The target is a DUF3783 domain-containing protein from Bacillota.

Target sequence: MSFKMILAVNFTPDRLKQLKLLGMLTKAQVKSVAETEMNKSVGTLLGLSEEEIAEIKSMKTESNQTAVHEQIEEDSSLEPVTKEAIILCGFDNSSVNLLLNSIRRSRLKNVPLKAMLTPSNISWTIQIILQELAKEHEYFHKNK

Starting minibinder: SEELEKRFEKLVERFRKKEAPRAKLLGEIYHFFKDNKDEMSEELRNRVKAFLMENAVFIPDFN

The two are predicted to dock like this:
């Protein structure tokens, strides 16, 4: 990837400004996801065609050999996710670690929901990603 | 350590067979790691981390 993108959801304008400053440290662009964009896939928001999204979904790496394909459905019975969330797109491991360490040292240290774009979730809508992210966050912290 | 490997393999099988909601099973695997990491071999710790990084939407805290 020649550039990186951070998708920001449910940020206030002031906190989005802080995120943009951190994005500059990793040479990442920051895009705020509007409510009207929640039914768009991550791939669409990155400007990819359906054909390009399909190609990425079909990609296989050694790490993806253990990934389990899963159909993901929207659960309309869940409350809308209102927590701040970020989705890291085009980041390699070192860039992820740099960003996460910078966030931990910033006023954004309390952002609860952080995701990475993967071949398996590039076609998921933002709504579905947020729902799964919130469920995982709950289960990861449920047994304190 | 051989017991822990068998427990991990069973959790992965449950995940593959979709025996419970995805997020719930990933949570179980995450807590299995957190509860047992000091007793795992380095190889097993790396396998569990890799599994979570490949399948979870949330970026886990392994510390």
């Amino acid at each position: 990837m020649s550039f990186k993108m951070i998708l920001a959801v449910n940020f206030t304008p002031d906190r989005l400004k802080q995120l943009k400053l951190l994005g500059m440290l990793t040479k990442a662009q920051v895009k705020s996801v509007a409510e009207t964009e929640m039914n768009k896939s991550v791939g669409t928001l990155l400007g990819l065609s359906e054909e390009e999204i399909a190609e990425i979904k079909s990609m296989k790496t050694e790490s993806n050999q253990t990934a389990v394909h899963e159909q993901i459905e929207e659960d309309s019975s869940l409350e809308p996710v209102t927590k701040e969330a970020i989705i890291l797109c085009g980041f390699d491991n070192s860039s992820v670690n740099l960003l996460l360490n910078s966030i931990r040292r910033s006023r954004l240290k309390n952002v609860p929901l952080k995701a990475m774009l993967t071949p398996s979730n590039i076609s998921w809508t933002i709504q579905i990603i947020l729902q799964e992210l919130a469920k995982e966050h709950e289960y990861f912290h449920k047994n304190k | 350590s051989e017991e822990l490997e068998k427990r991990f393999e069973k959790l992965v099988e449950r995940f593959r067979k979709k025996e419970a909601p995805r997020a719930k099973l990933l949570g179980e695997i995450y807590h299995f790691f957190k509860d047992n990491k000091d007793e795992m071999s380095e190889e097993l710790r790396n396998r569990v981390k890799a599994f979570l990084m490949e399948n979870a939407v949330f970026i886990p805290d392994f510390n």

All structures here, and all verdicts on whether a mutation helps or hurts binding, are computed rather than measured.

Step 1 mutates the binder with K18→E, K24→A, V57→A and P60→E. V57 rests on target W124, L133 and E136, K24 lies against target Y139, and the other two make only glancing contact. Versus the starting design, the variant is predicted to bind worse. Binder E18 reaches target V68 and H69, while A57 gains a backbone hydrogen bond to target M116 but loses valine's packing, a possible cost. Like any step that brings no gain, it is discarded.

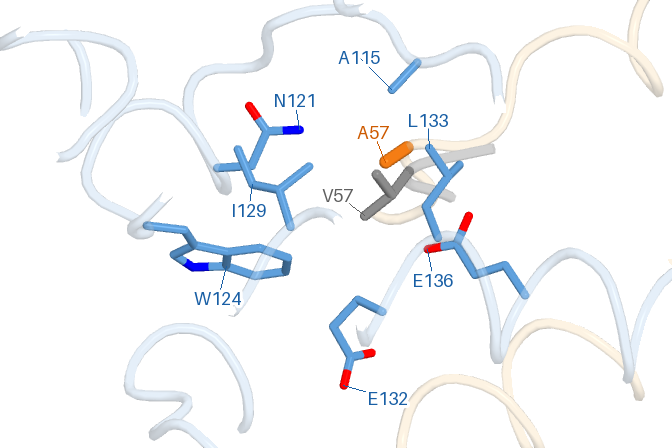
V57→A near target W124, L133 and E136, with the old side chain gray, the new one orange and target residues blue. Throughout, dashed lines are the polar contacts of just the one model drawn; some don't hold up in repeat predictions, and the text doesn't count them.

Step 2 tries A23→L in the binder's second helix, where alanine sits against target K135, E136 and Y139. The computed consequence for complex formation is a loss. Leucine keeps those neighbors but the binder shifts, suggesting little room for bulk.

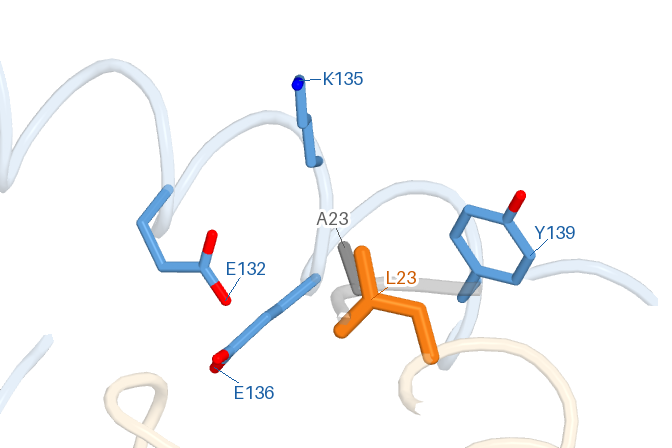
A23→L beside target K135, E136 and Y139.

Step 3 makes I59→Y in the binder's tail loop, where isoleucine touches target K114, A115 and M116. Following this mutation, predicted binding is enhanced. Tyrosine keeps the backbone hydrogen bond to target K114 and reaches V96 and L100, probably burying more nonpolar surface. Y59 is carried forward.

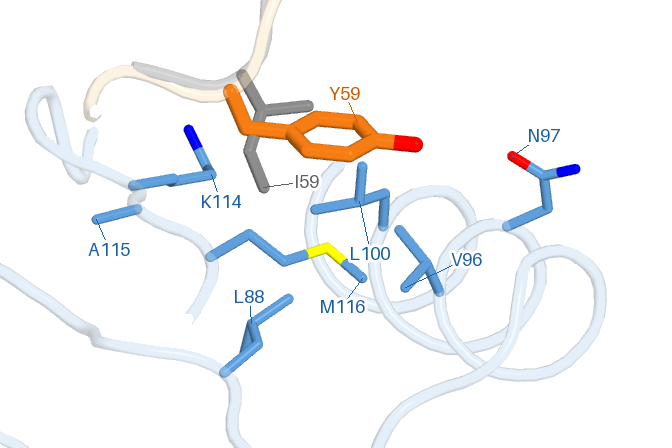
I59→Y among target V96, L100, K114 and M116.

Step 4 combines F15→I, K24→V, E54→Y and V57→F, at residues touching target V68, Y139, A67 and W124, respectively. The variant is expected to bind far less strongly than the best design so far. No reliable placement emerges, so contacts cannot explain why.

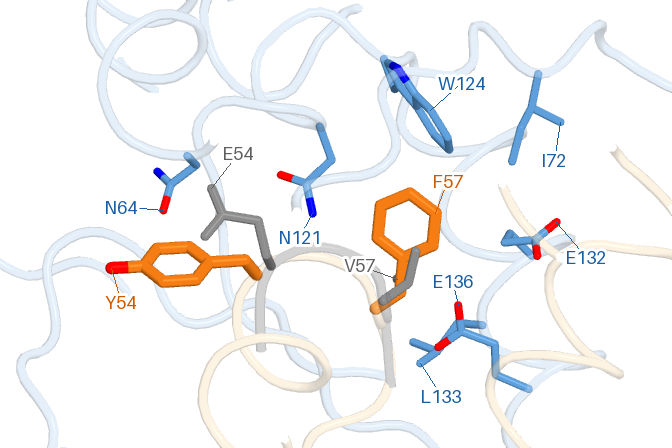
V57→F and E54→Y with target N64, W124 and L133.

Step 5 introduces A23→P, K24→F, L26→Y and A56→M. A23 and K24 lean on target Y139, while L26 and A56 graze target E136 and F140. Versus the best design so far, this set is predicted to bind far worse. Its docking is uncertain; proline might distort the second helix, but its effect is not isolated.

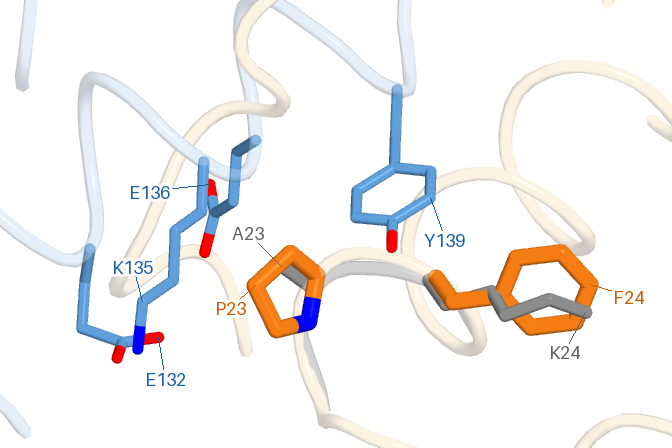
A23→P and K24→F, laid onto the earlier pose, near target E136 and Y139.

Step 6 tests R22→H, A23→Q, E54→Q and A56→N. R22 forms a salt bridge with target E70, A23 and E54 meet target Y139 and A67, respectively, and A56 hardly engages. The modelled result is a large loss of binding. Without a trustworthy structure, the cause stays open.

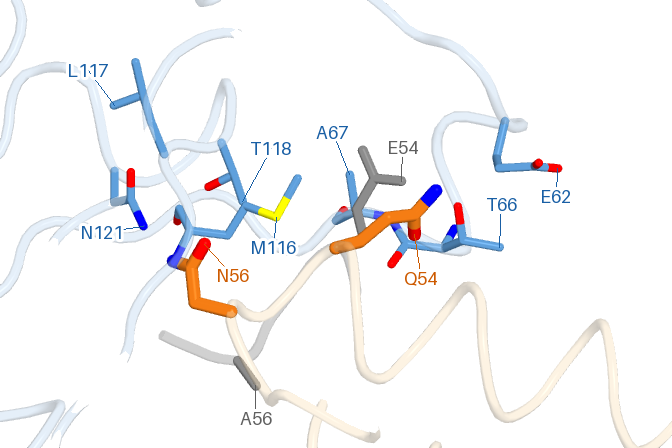
E54→Q and A56→N, laid onto the earlier pose, near target A67 and M116.

Step 7 brings F15→Y, Y30→R, F51→Y and E54→L, at residues touching target V68, F140, T66 (faintly) and A67, respectively. Following these mutations, predicted binding is greatly reduced. The binder docks differently, with Y15 and Y51 against target E55, L54 on target L117 and R30 lacking a steady partner. These contacts apparently cannot replace the original ones.

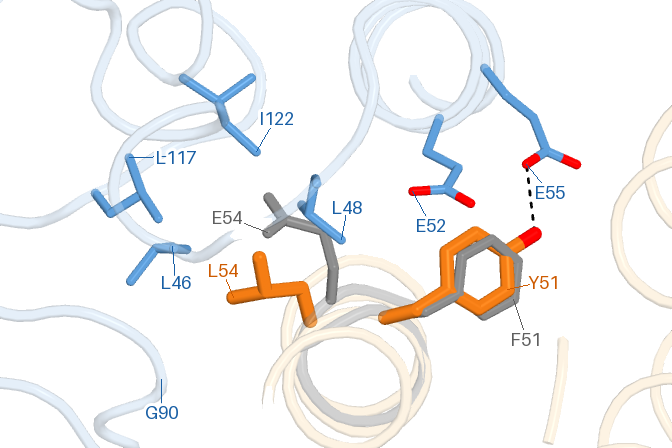
E54→L and F51→Y near target L48, E55 and L117, with the old binder laid onto the new pose.

Step 8 makes R22→D, replacing the arginine paired with target E70. The variant is expected to bind less strongly. Aspartate finds no lasting contact, and the binder shifts, losing contacts with target V68. A short, negative side chain is presumably ill suited to facing a glutamate.

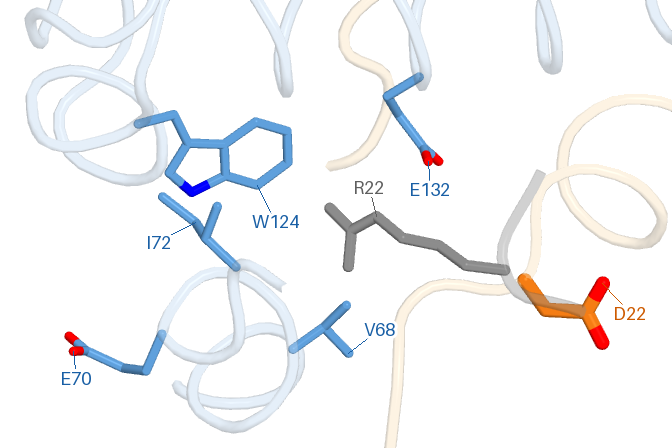
R22→D near target E70, W124 and E132.

Step 9 tries A23→G, at the alanine against target K135, E136 and Y139. Versus the best design so far, it is predicted to bind worse. Glycine only brushes the surface, and binder R22 trades target E70 for E132 and E136. The missing methyl group probably supplies both packing and helix stability.

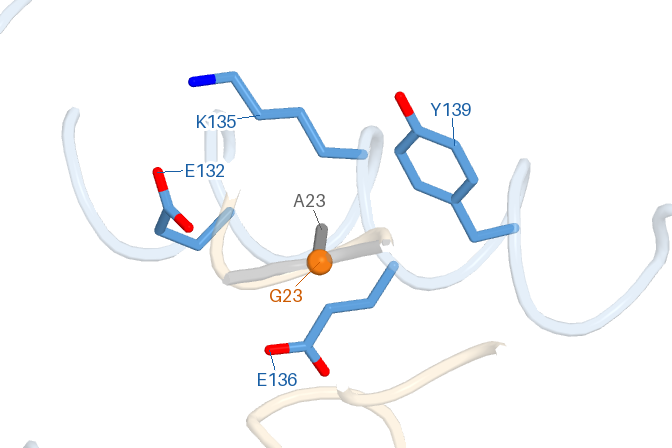
A23→G beside target K135, E136 and Y139.

Step 10 combines K24→N, E54→D, A56→M and F58→Y. F58 lies among target L133, E136, H137, F140 and H141; the others touch target Y139, A67 and, lightly, F140, respectively. The computed effect on complex formation is a large loss. Binder Y58 no longer reaches target H141, and P60 leaves target F140, but M56 settles on F140 and D54 hydrogen-bonds to target T66. These modest changes do not explain the drop.

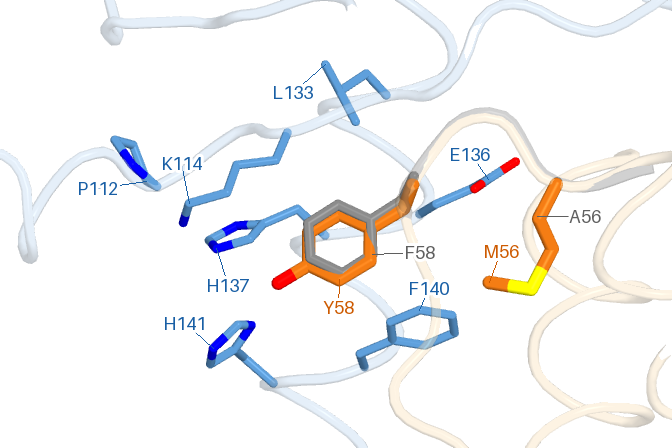
F58→Y and A56→M with target L133, H137, F140 and H141.

Step 11 makes H31→Q in the second helix, where histidine rests on target F140 and hydrogen-bonds to the backbone of Y139 and F140. Following this mutation, predicted binding is reduced. Glutamine holds no steady contact, suggesting that the rigid ring positions its hydrogen bonds better than a flexible amide can.

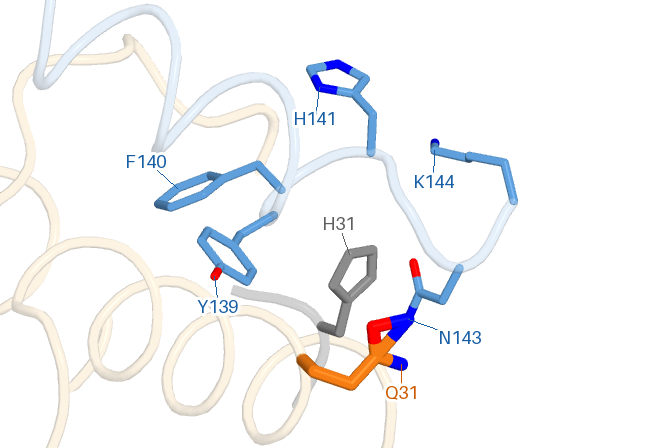
H31→Q near target Y139, F140 and N143.

Step 12 introduces R16→G, R22→N, K24→I and E54→R. R16 skims target Q65, T66 and V68, and the others meet target E70, Y139 and A67, respectively. The variant is expected to bind far less strongly. It has no dependable pose; losing the R22 salt bridge is one possible contributor.

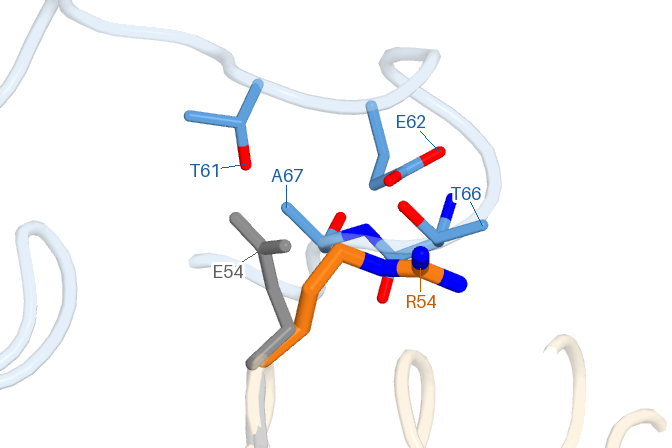
E54→R, laid onto the earlier pose, near target T61, T66 and A67.

Step 13 tries A56→G in the tail loop, where alanine grazes target E136 and F140. Versus the best design so far, it is modelled to bind worse. Glycine gains a backbone hydrogen bond with target M116, but the binder shifts, losing contacts with target V68 and its salt bridge to E70. Added loop flexibility may outweigh the new bond.

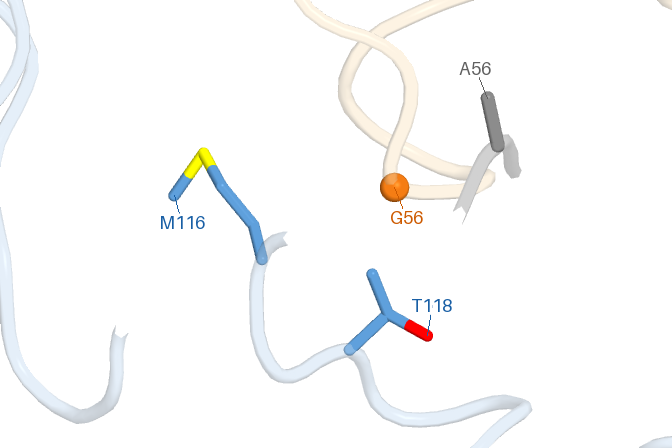
A56→G near target M116 and T118, with the old binder laid onto the new pose.

Step 14 tests R22→V, L26→A, Y30→G and N55→A. R22 pairs with target E70, Y30 and (faintly) L26 touch target F140, and N55 hydrogen-bonds to the target backbone at T66 and V68. The predicted consequence is a large loss of binding. No convincing complex forms, perhaps because several contacting side chains are trimmed at once.

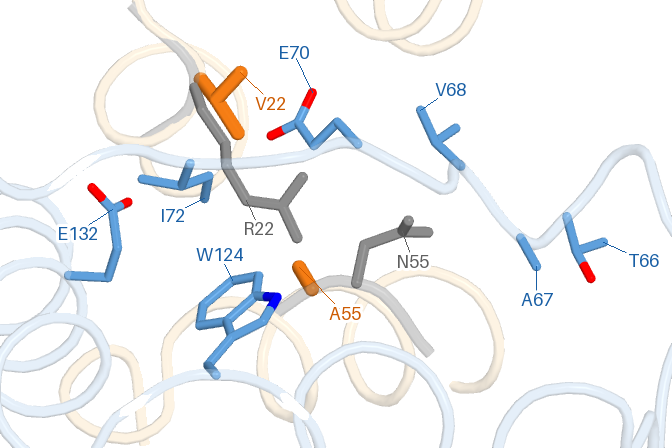
R22→V and N55→A, laid onto the earlier pose, near target T66, V68 and E70.

Step 15 brings A23→H, K24→Y, E54→I and V57→R. The first two sites face target Y139, E54 meets target A67, and V57 rests on target W124 and L133. Following these mutations, computed binding is sharply reduced. The placement is unreliable, though a charge at valine's largely nonpolar site could contribute.

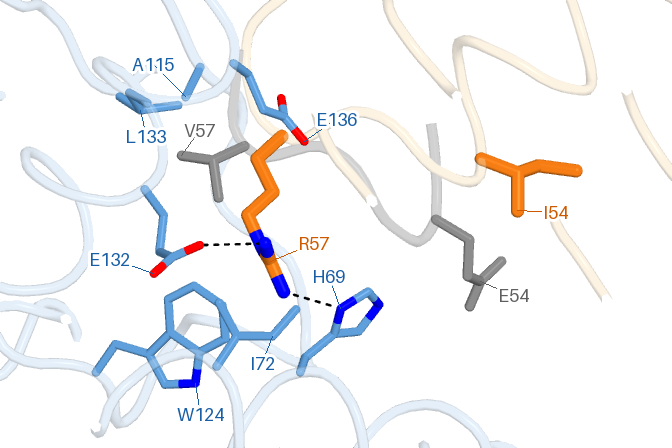
V57→R and E54→I with target H69, W124 and L133.

Step 16 makes A23→V, again facing target K135, E136 and Y139. The variant is expected to bind far less strongly. Valine loses target K135, and binder R22 swings from target E70 to E132 and E136. With leucine and glycine also disfavored, the site seems sized for alanine, and valine's branching near the backbone may further strain the helix.

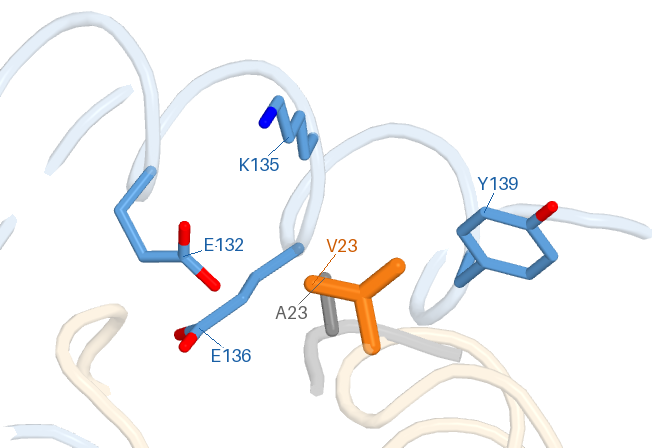
A23→V beside target E132, K135, E136 and Y139.

Step 17 tries F58→E, where the ring contacts target L133, E136, H137, F140 and H141. Versus the best design so far, it is predicted to bind better. Glutamate still lies against target L133, H137 and F140, and adds hydrogen bonds to the side chain and backbone of H137. Its carboxylate probably gives that histidine a polar partner, which phenylalanine cannot. E58 is carried forward.

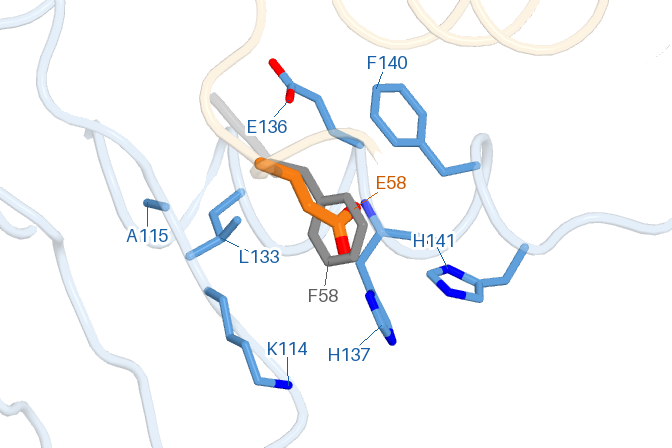
F58→E among target L133, E136, H137 and F140.

Step 18 combines K18→G, A20→G, A56→V and Y59→I. Loop residues K18 and A20 have no steady contacts, A56 grazes the surface around target F140, and Y59 covers target V96, L100 and M116. The computed consequence for complex formation is a gain. The binder's G20 backbone hydrogen-bonds to target H69, which G18 brushes, and V56 settles on target F140. Restored I59 now reaches target L88, V96 and L100, so that patch apparently does not require tyrosine. Closer packing and a more pliable loop may both help, but no mutation earns the credit alone. All four are kept.

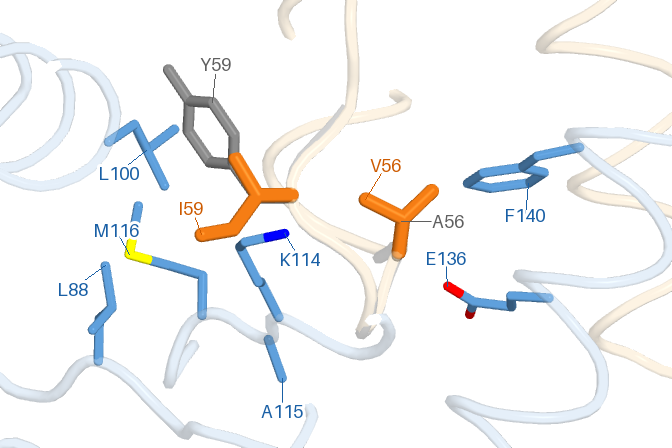
Y59→I and A56→V with target L88, L100, M116 and F140.

Step 19 introduces P21→G, Y30→K, V57→I and E58→Q. P21 skims target H69, Y30 touches target F140, V57 rests on target W124, L133 and E136, and E58 hydrogen-bonds to target H137. Following these mutations, predicted binding is greatly reduced. Binder K30 and I57 still pack against the target, but G21 loses touch and Q58 leaves target H137 and L133 for E136. Losing the histidine bond may matter, though it is not tested alone.

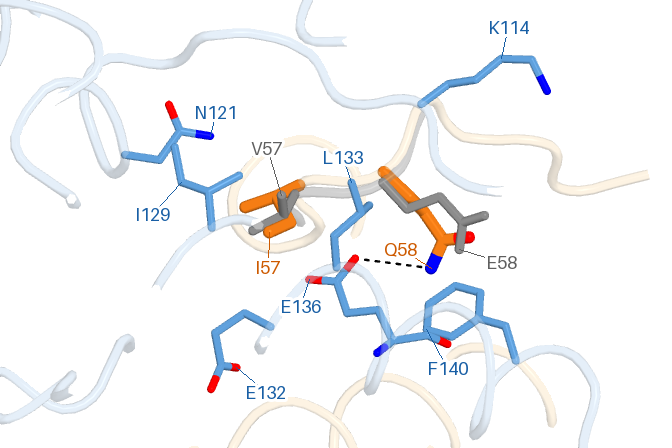
V57→I and E58→Q with target N121, L133, E136 and F140.

The best design overall comes from step 18. It carries K18→G, A20→G, A56→V and F58→E, and is predicted, with a confidently modelled interface, to bind far better than the start.

Final sequence: SEELEKRFEKLVERFRKGEGPRAKLLGEIYHFFKDNKDEMSEELRNRVKAFLMENVVEIPDFN

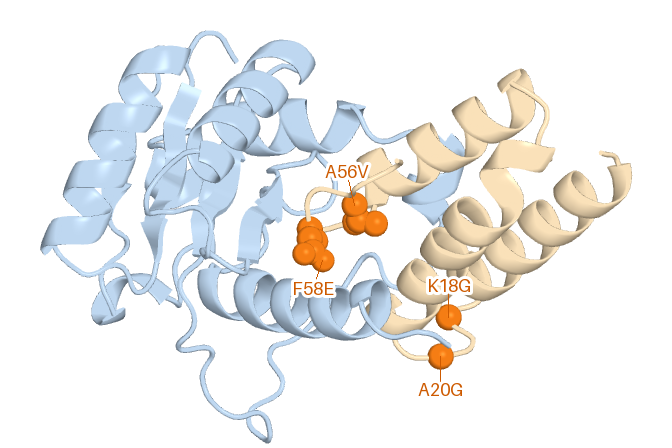
The whole final complex, with the target pale blue, the binder pale orange and side chains that differ from the start as orange spheres.

The predictions favor a binder whose tail loop makes backbone hydrogen bonds to target K114, M116 and E136. Within that loop they favor valine at 57 against target W124 and L133, glutamate at 58 to bond target H137, and a sizeable hydrophobic residue at 59 reaching target V96 and L100. Valine at 56 and glycines at 18 and 20 are supported only as part of a set.

In the second helix, they favor alanine at 23, histidine at 31 against target F140, and arginine over aspartate at 22, although the final R22 lies on target H69 and W124 without its earlier salt bridge. Binder K24 and Y30 add packing on target Y139 and F140, and E54 and N55 hydrogen-bond to target N64, but none is tested alone. The predictions argue against enlarging A23, placing glycine at 23 or 56, and putting glutamine at 31. Every combination that replaces K24 or E54 also fares worse, so both merit caution.